# A nanobody against cellular retinoic acid binding protein 2

This site on cellular retinoic acid binding protein 2 poses a problem of mixed chemistry. Its helices present leucine, isoleucine and methionine side chains, while the neighboring strands and loops carry arginine, aspartate and glutamine. A binder has to cover nonpolar surface while compensating any polar groups that it strips of water.

The binder here is a 118-residue nanobody. Each step makes one or two replacements in the best design so far, which we call the reference. All structures and effects described are predictions from a model, and none has been checked by experiment.

Target sequence: MPDFSGNWKIIRSENFEDLLKVLGVNVMLRKIAVAAASKPAVEIKQEGDTFYIKTSTTVRTTEINFKIGEEFEEQTVDGRPCKSLVKWESENKMVCEQRLLKGEGPKTSWTRELTNDGELVLTMTADDVVCTRVYIRE

Starting nanobody: QVQLQESGGGLVQPGGSLRLSCAASGFISNKYVMSWVRQAPGEGREWVSSITLSNGKTYYADSVKGRFTIARDNVKNTLYLLMDSLKSDDTAVYYCARGWSILYSDSWGQGTQVTVSS

Co-folded model of the target and the binder:
């Protein structure tokens, strides 16, 4: 069984600003968000199919609790309330589809995958843009 | 459901000062970010300033940094924008907004007009 639990340090980030641009975030706010996201604090606790994930930056802290296969509420990466549903795509990769609670916007989703090398790979997608962020255990 | 109402706009000479207020009709959790956004005639909306309610940190657009101050009165449930050294380029409708992050606002006021003219 994969174990996502731990405190995770980011080591690589690709396309985060492009993701925010597709979401309609203006350039000044994109630069603030990119700077804040360069050193996130990520904590994951896993018990079976039940997950707690806390992500902290200087401008935003999010906490989600979910069970695989059960809808829960969270926010898209730019802060829009949504319903999320996480399913296993493989033994070590989960996929989350999101739908907005109100209004319209790009279609969003994310994945979290543990690699054999002990890296946590987060992808975040808005329409055709994919942001990839890679973490190692602290 | 929160409703936001701005006030305090008006006509002011260049170099003058104004204080804008934004009254909220309902509870605003400390998990929210409050922002001021302005729109000049014929232009898109321009972010001006934000305050993160959980920790009180403030952020300003470069065009207003050093001249504008965002503040919140938690007792009165009111957001302020103190505007000093006003320029003609500051002429706009100013909106108060609430969101879960600085990146997106889900509630907006009706706006208050600020006109800087001699």
């Amino acid at each position: 069984m994969p174990d996502f639990s731990g405190n995770w340090k980011i080591i690589r980030s690709e396309n985060f600003e492009d993701l925010l641009k597709v979401l309609g975030v203006n350039v000044m706010l994109r630069k603030i968000a990119v700077a804040a996201a360069s050193k996130p604090a990520v904590e994951i606790k896993q018990e079976g199919d039940t997950f707690y994930i806390k992500t902290s930056t200087t401008v935003r802290t999010t906490e989600i609790n979910f069970k695989i296969g059960e809808e829960f509420e969270e926010q898209t990466v730019d802060g829009r309330p949504c319903k999320s549903l996480v399913k296993w795509e493989s033994e070590n990769k989960m996929v989350c589809e999101q739908r907005l609670l109100k209004g319209e916007g790009p279609k969003t989703s994310w994945t979290r995958e543990l690699t054999n090398d002990g890296e946590l790979v987060l992808t975040m997608t808005a329409d055709d843009v994919v942001c990839t962020r890679v973490y190692i255990r602290e | 459901q929160v409703q936001l109402q701005e006030s305090g706009g008006g006509l002011v000479q260049p170099g003058g000062s104004l204080r804008l207020s934004c009254a909220a009709s309902g509870f605003i959790s400390n998990k929210y970010v409050m922002s001021w956004v302005r729109q000049a005639p014929g232009e898109g909306r321009e972010w001006v300033s934000s305050i993160t309610l959980s920790n009180g940190k403030t952020y300003y657009a470069d065009s207003v940094k050093g001249r504008f101050t965002i503040a919140r009165d938690n007792v009165k449930n009111t957001l302020y924008l103190l505007m000093d050294s006003l320029k003609s380029d500051d002429t706009a409708v100013y909106y108060c907004a609430r969101g879960w992050s600085i990146l997106y606002s889900d509630s907006w006021g009706q706006g208050t007009q600020v006109t800087v003219s001699s």

Numbering runs sequentially along each chain and follows no antibody convention.

## CDR3 across the helices and strands

The first step changes two residues of the binder's CDR3 loop, Trp100 to Val and Ile102 to Val. The tryptophan lies against target Gln75 and Pro81, and the isoleucine against Leu29 and Ile32 on a target helix. The variant underperforms in silico, and the model cannot place it reliably. Both replacements remove nonpolar surface, which may loosen the fit, but their effects cannot be separated.

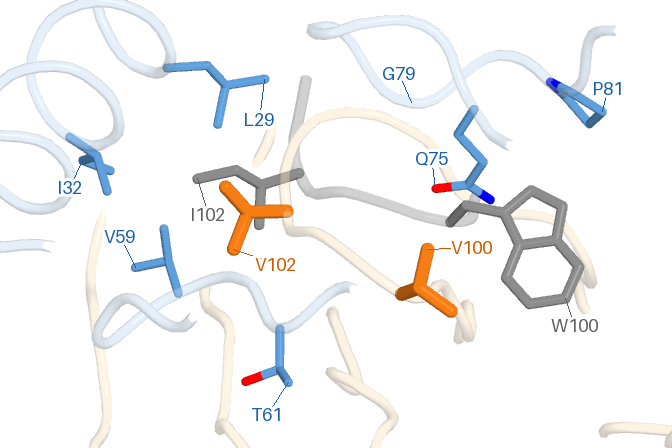
Trp100 to Val and Ile102 to Val, with old side chains in gray, new ones in orange, and target residues including Leu29, Ile32, Gln75 and Pro81 in blue. Each close-up shows one of several predicted models, with close polar atoms joined by dashes; the description keeps to bonds found in a majority of the models.

Binder Tyr104 rests on target Arg80, and the next step takes Tyr104 to Phe. This is predicted to bind more weakly, with no dependable pose. Since only the hydroxyl is removed, that group probably contributes something at this polar edge, although the starting contacts show no hydrogen bond for it.

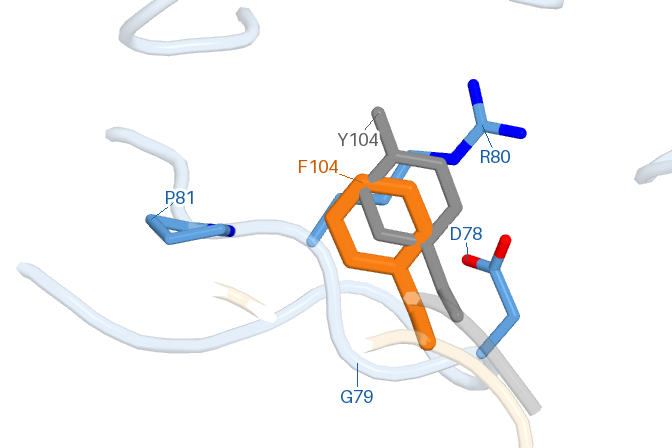
Tyr104 to Phe, beside target Asp78, Gly79, Arg80 and Pro81.

Tyr104 to Asp exchanges the same ring on Arg80 for a short acidic side chain. It comes out far behind in the prediction, and its binding geometry is uncertain. A salt bridge to the arginine looks plausible on paper, but aspartate gives up the broad ring surface and may be repelled by nearby target Asp78.

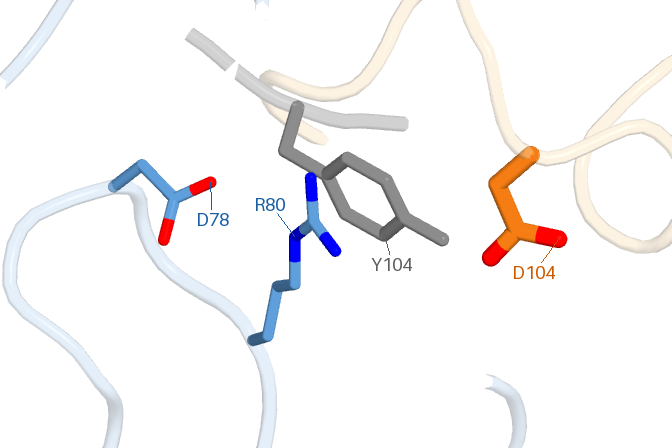
Tyr104 to Asp, superimposed on the reference pose, with target Asp78 and Arg80.

One residue back along the binder, Leu103 sits among target Val25, Leu29, Ala33 and Asp78. Changing Leu103 to Glu is predicted to be severely damaging, and no trustworthy complex emerges. The likely cost is burying a carboxylate among hydrocarbon side chains, close to another negative charge.

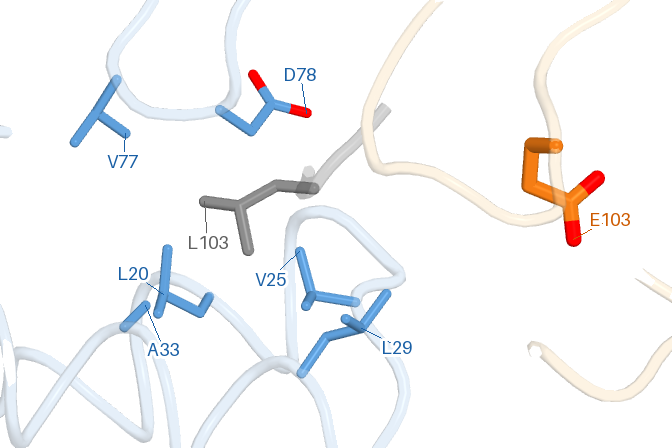
Leu103 to Glu, overlaid on the reference pose, amid target residues including Val25, Leu29, Ala33 and Asp78.

With Tyr104 to Leu, the binder's aromatic contact with target Arg80 is traded for a branched aliphatic side chain. The variant underperforms in silico and has no well-defined pose. Read alongside phenylalanine and aspartate, this suggests that neither hydrophobic bulk nor negative charge substitutes for a ring with a polar tip.

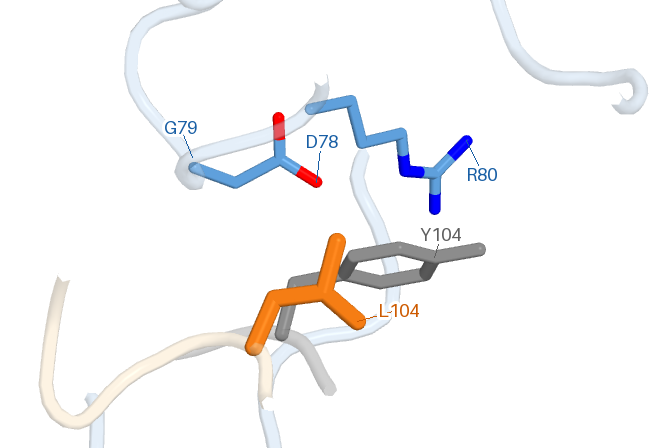
Tyr104 to Leu, near target Asp78, Gly79 and Arg80.

Binder Ser101 touches target Arg60 and makes a hydrogen bond to the backbone of Asp78. Ser101 to Thr is predicted to be tolerated, with no clear gain, so the starting design remains the reference. Threonine keeps both interactions and also leans on Asp78. There seems to be room for an added methyl group while the hydroxyl stays available.

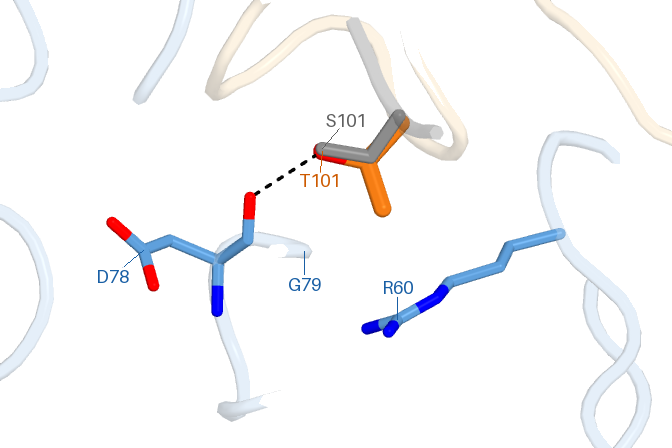
Ser101 to Thr, with target Arg60, Asp78 and Gly79.

## CDR2 and the target loop at Thr58

In the binder's CDR2, Lys57 only grazes target Thr58. Lys57 to Thr comes out level in the prediction and is not kept. The threonine is just as marginal a contact, which suggests that lysine's length and charge do little here.

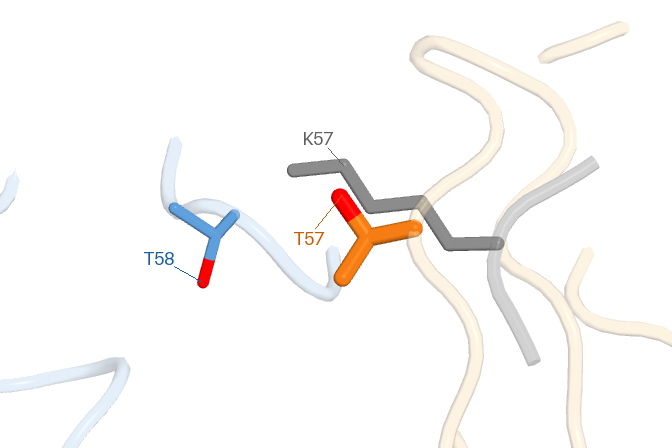
Lys57 to Thr, next to target Thr58.

Lys57 to Tyr puts a ring in place of that same glancing contact. Predicted binding is essentially unchanged, and lysine stays. The tyrosine does settle against target Thr58, and binder Ile102 picks up target Val59, so additional contacts evidently need not bring a net benefit.

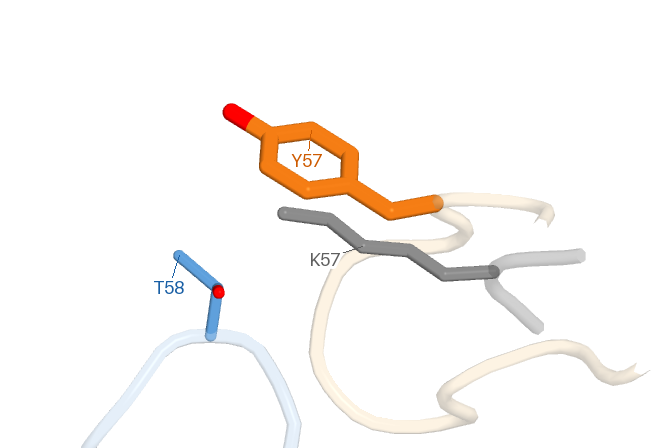
Lys57 to Tyr, alongside target Thr58.

The next step pairs Thr52 to Asn with Trp100 to Met. Binder Thr52 just brushes target Val59, while Trp100 covers Gln75 and Pro81. The pair performs about as well as the reference in silico and is not carried forward. Asn52 forms a hydrogen bond to the target backbone at Thr58 and Ile102 reaches Val59, while Met100 keeps Gln75 but loses Pro81. Gains and losses may cancel, or both replacements may be nearly neutral.

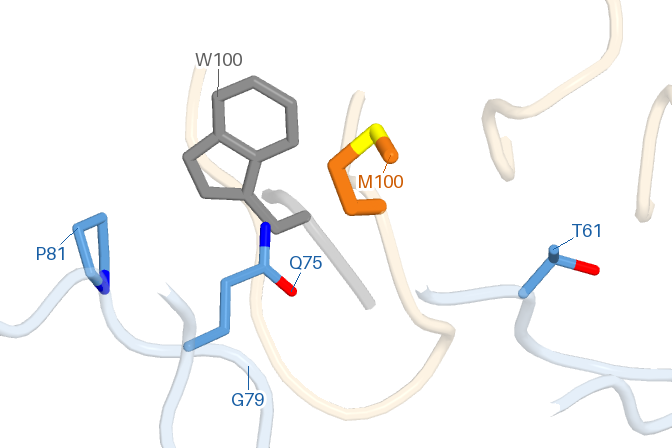
Trp100 to Met, with target Thr61, Gln75, Gly79 and Pro81.

## The strand surface around Arg60 and Gln75

Ser101 to Asn substitutes an amide for the binder hydroxyl that sits by target Arg60 and the Asp78 backbone. The prediction is for weaker binding, without a settled pose. Given that threonine is tolerated, polarity alone seems insufficient, and the longer side chain may have the wrong geometry for the backbone hydrogen bond.

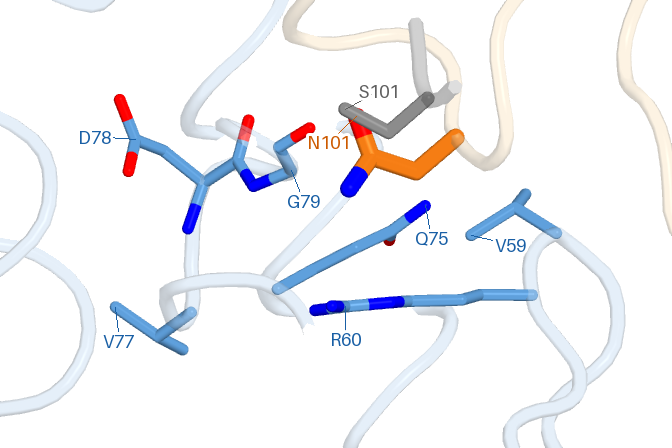
Ser101 to Asn, among target residues including Arg60, Gln75 and Asp78.

Trp100 to Tyr changes which aromatic ring the binder lays over target Gln75 and Pro81. This variant outperforms the starting design in silico and becomes the reference. Tyrosine touches the same residues, so its partners alone do not explain the gain. Perhaps a smaller ring with a hydroxyl better suits this partly polar surface.

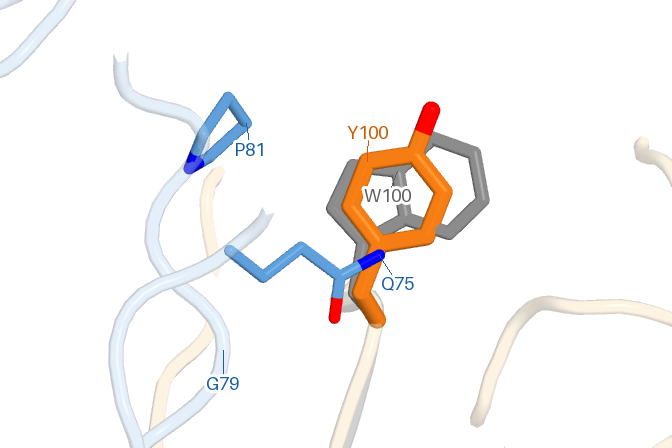
Trp100 to Tyr, with target Gln75, Gly79 and Pro81.

In the new reference, Tyr100 lies on target Gln75 and Pro81, and Tyr104 on Asp78 and Arg80. Making Tyr100 to Arg together with Tyr104 to Phe leaves the binder behind in the prediction. Arg100 holds only Gln75, and Phe104 keeps Arg80 but trades Asp78 for Gly79. Elsewhere, Ile102 gains target Val59 and Leu103 gains target Leu20. Phe104 is already unfavorable on its own in the starting design, so we cannot tell what the arginine costs, if anything.

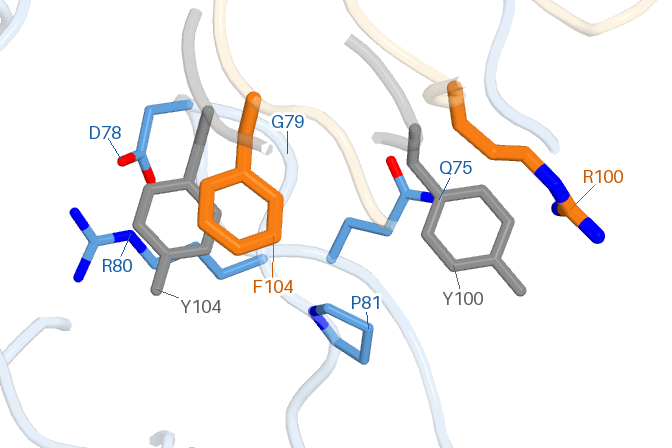
Tyr100 to Arg and Tyr104 to Phe, with target Gln75, Asp78, Gly79, Arg80 and Pro81.

Another double step combines Tyr59 to Phe with Ser101 to Glu. Binder Tyr59 spans target Ile32 and Val59, and Ser101 engages Arg60 and the Asp78 backbone. The result is predicted to bind much more weakly and cannot be positioned with confidence. Glutamate is the more natural suspect, being long and acidic at a snug spot near Asp78, but the loss of the Tyr59 hydroxyl is never examined alone.

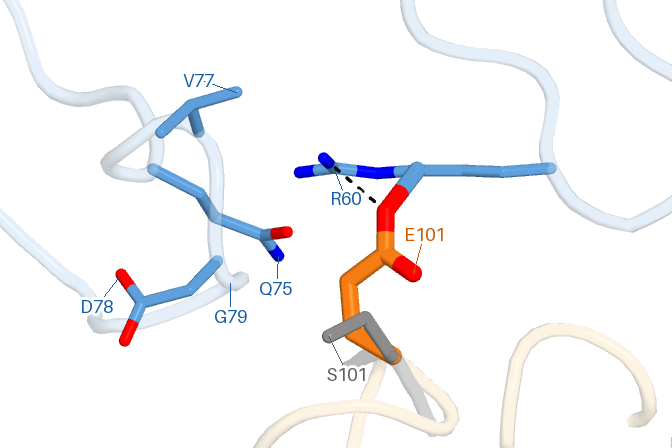
Ser101 to Glu, near target residues including Arg60, Val77 and Asp78.

## CDR1 and the helical patch

Binder Val33, in CDR1, makes no consistent contact with the target. Val33 to Ser comes out far ahead in the prediction, and Ser33 joins Tyr100 in the reference. Serine has no steady target partner either. However, binder Asn55 gains a hydrogen bond to the backbone of target Thr58, and framework Asp62 recovers the contact with target Met28 seen in the starting design. The effect is presumably indirect, with a smaller, polar residue letting neighboring loops settle differently.

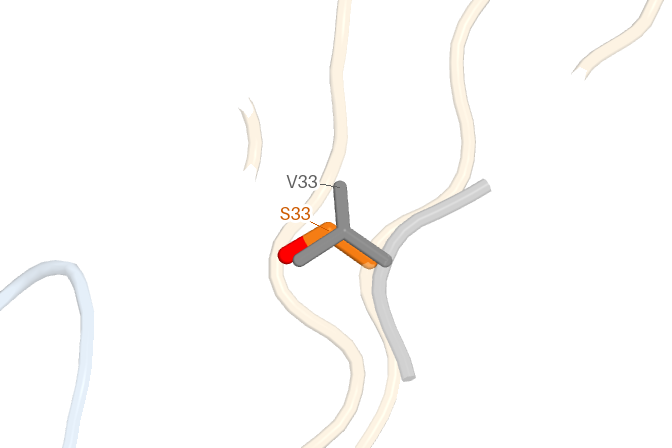
Val33 to Ser in the binder, with no target residue near enough to be drawn.

Leu103 to Arg brings a positive charge to the binder position surrounded by target Val25, Leu29, Ala33 and Asp78. It underperforms badly in silico, leaving no reliable pose to inspect. Both signs of charge are thus strongly disfavored, which suggests that this spot behaves as a hydrophobic pocket despite the adjacent aspartate.

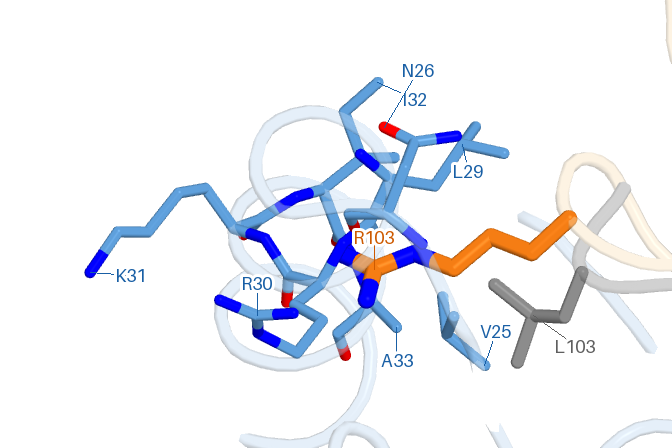
Leu103 to Arg, placed on the reference pose, with target residues including Val25, Leu29, Ile32 and Ala33.

## The target segment from Thr58 to Arg60

Back in CDR2, Thr52 to Ile and Lys57 to Ile replace residues that merely skim target Val59 and Thr58, respectively. The combination is predicted to bind more tightly, and both replacements enter the reference. Ile52 now rests properly against Val59, whereas Ile57 still hardly reaches Thr58. Better hydrophobic packing at position 52 is a reasonable explanation, though neither isoleucine is tried separately.

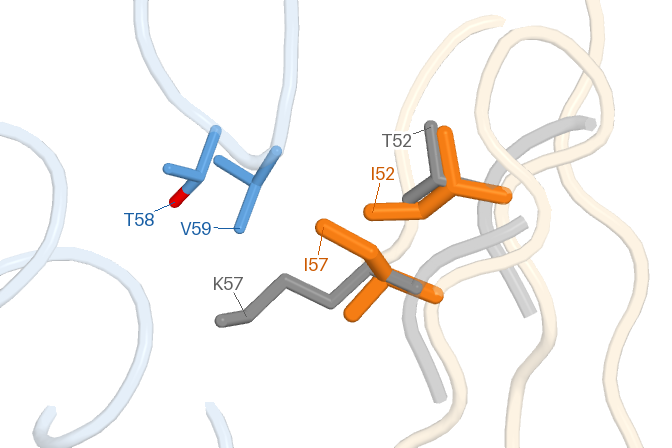
Thr52 to Ile and Lys57 to Ile, with target Thr58 and Val59.

Ser101 to Tyr keeps a hydroxyl but mounts it on a ring, where serine touches target Arg60 and bonds to the Asp78 backbone. The replacement is predicted to be highly damaging, and the reference stands. Tyr101 spreads over target Val59, Arg60, Asp78 and Gly79, but the hydrogen bond is gone. Binder Tyr100 also loses Pro81, and Tyr104 shifts from Asp78 to Gly79. The ring appears to make room for itself by displacing its CDR3 neighbors.

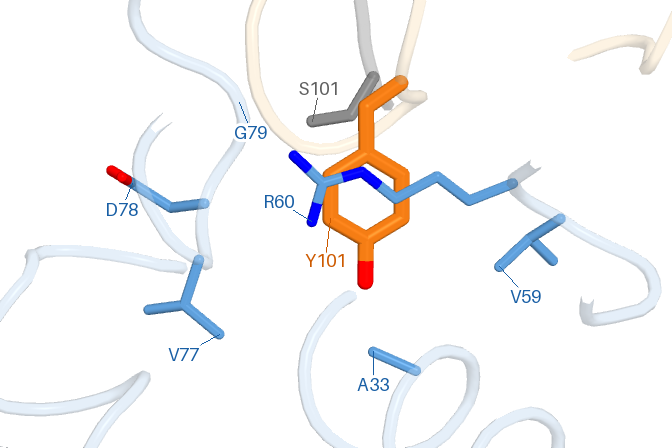
Ser101 to Tyr, among target residues including Val59, Arg60, Asp78 and Gly79.

## The interface as a whole

The best design carries Val33 to Ser, Thr52 to Ile, Lys57 to Ile and Trp100 to Tyr. It far outperforms the starting nanobody in silico, and its interface is modelled with confidence.

Final nanobody: QVQLQESGGGLVQPGGSLRLSCAASGFISNKYSMSWVRQAPGEGREWVSSIILSNGITYYADSVKGRFTIARDNVKNTLYLLMDSLKSDDTAVYYCARGYSILYSDSWGQGTQVTVSS

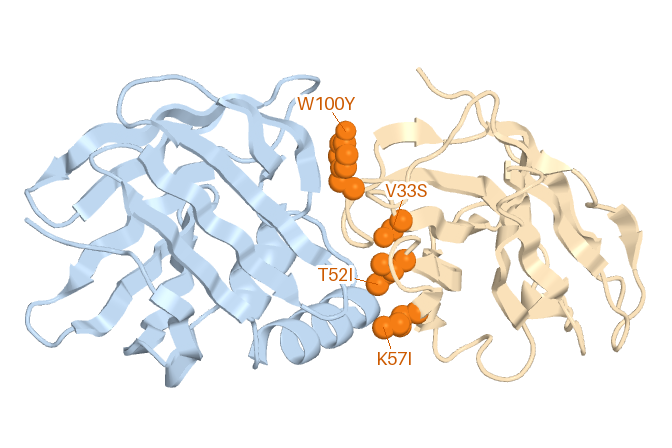
The final complex, with the target in pale blue, the binder in pale orange, and side chains that differ from the start as orange spheres.

The predictions favor a binder whose CDR3 matches each kind of surface in turn. Facing the helices, Leu103 supplies an uncharged aliphatic side chain, while Ile102 bridges target Leu29 and Val59. Position 101 calls for a small hydroxyl residue, serine or threonine, that can bond to the Asp78 backbone. Tyrosine is preferred at position 100, over Gln75 and Pro81, and at position 104, against Asp78 and Arg80.

Around this core, the models favor serine over valine at binder position 33, and the isoleucine pair at 52 and 57, although position 57 by itself accepts quite different side chains. Binder Tyr59 and framework Trp47, Ala61 and Asp62 extend the contact over the helices, and Asn55 bonds to the Thr58 backbone, but their individual preferences remain open. The changes to avoid, by these predictions, are a charge at 103, a side chain longer than threonine at 101, and loss of the tyrosine at 104, especially to aspartate.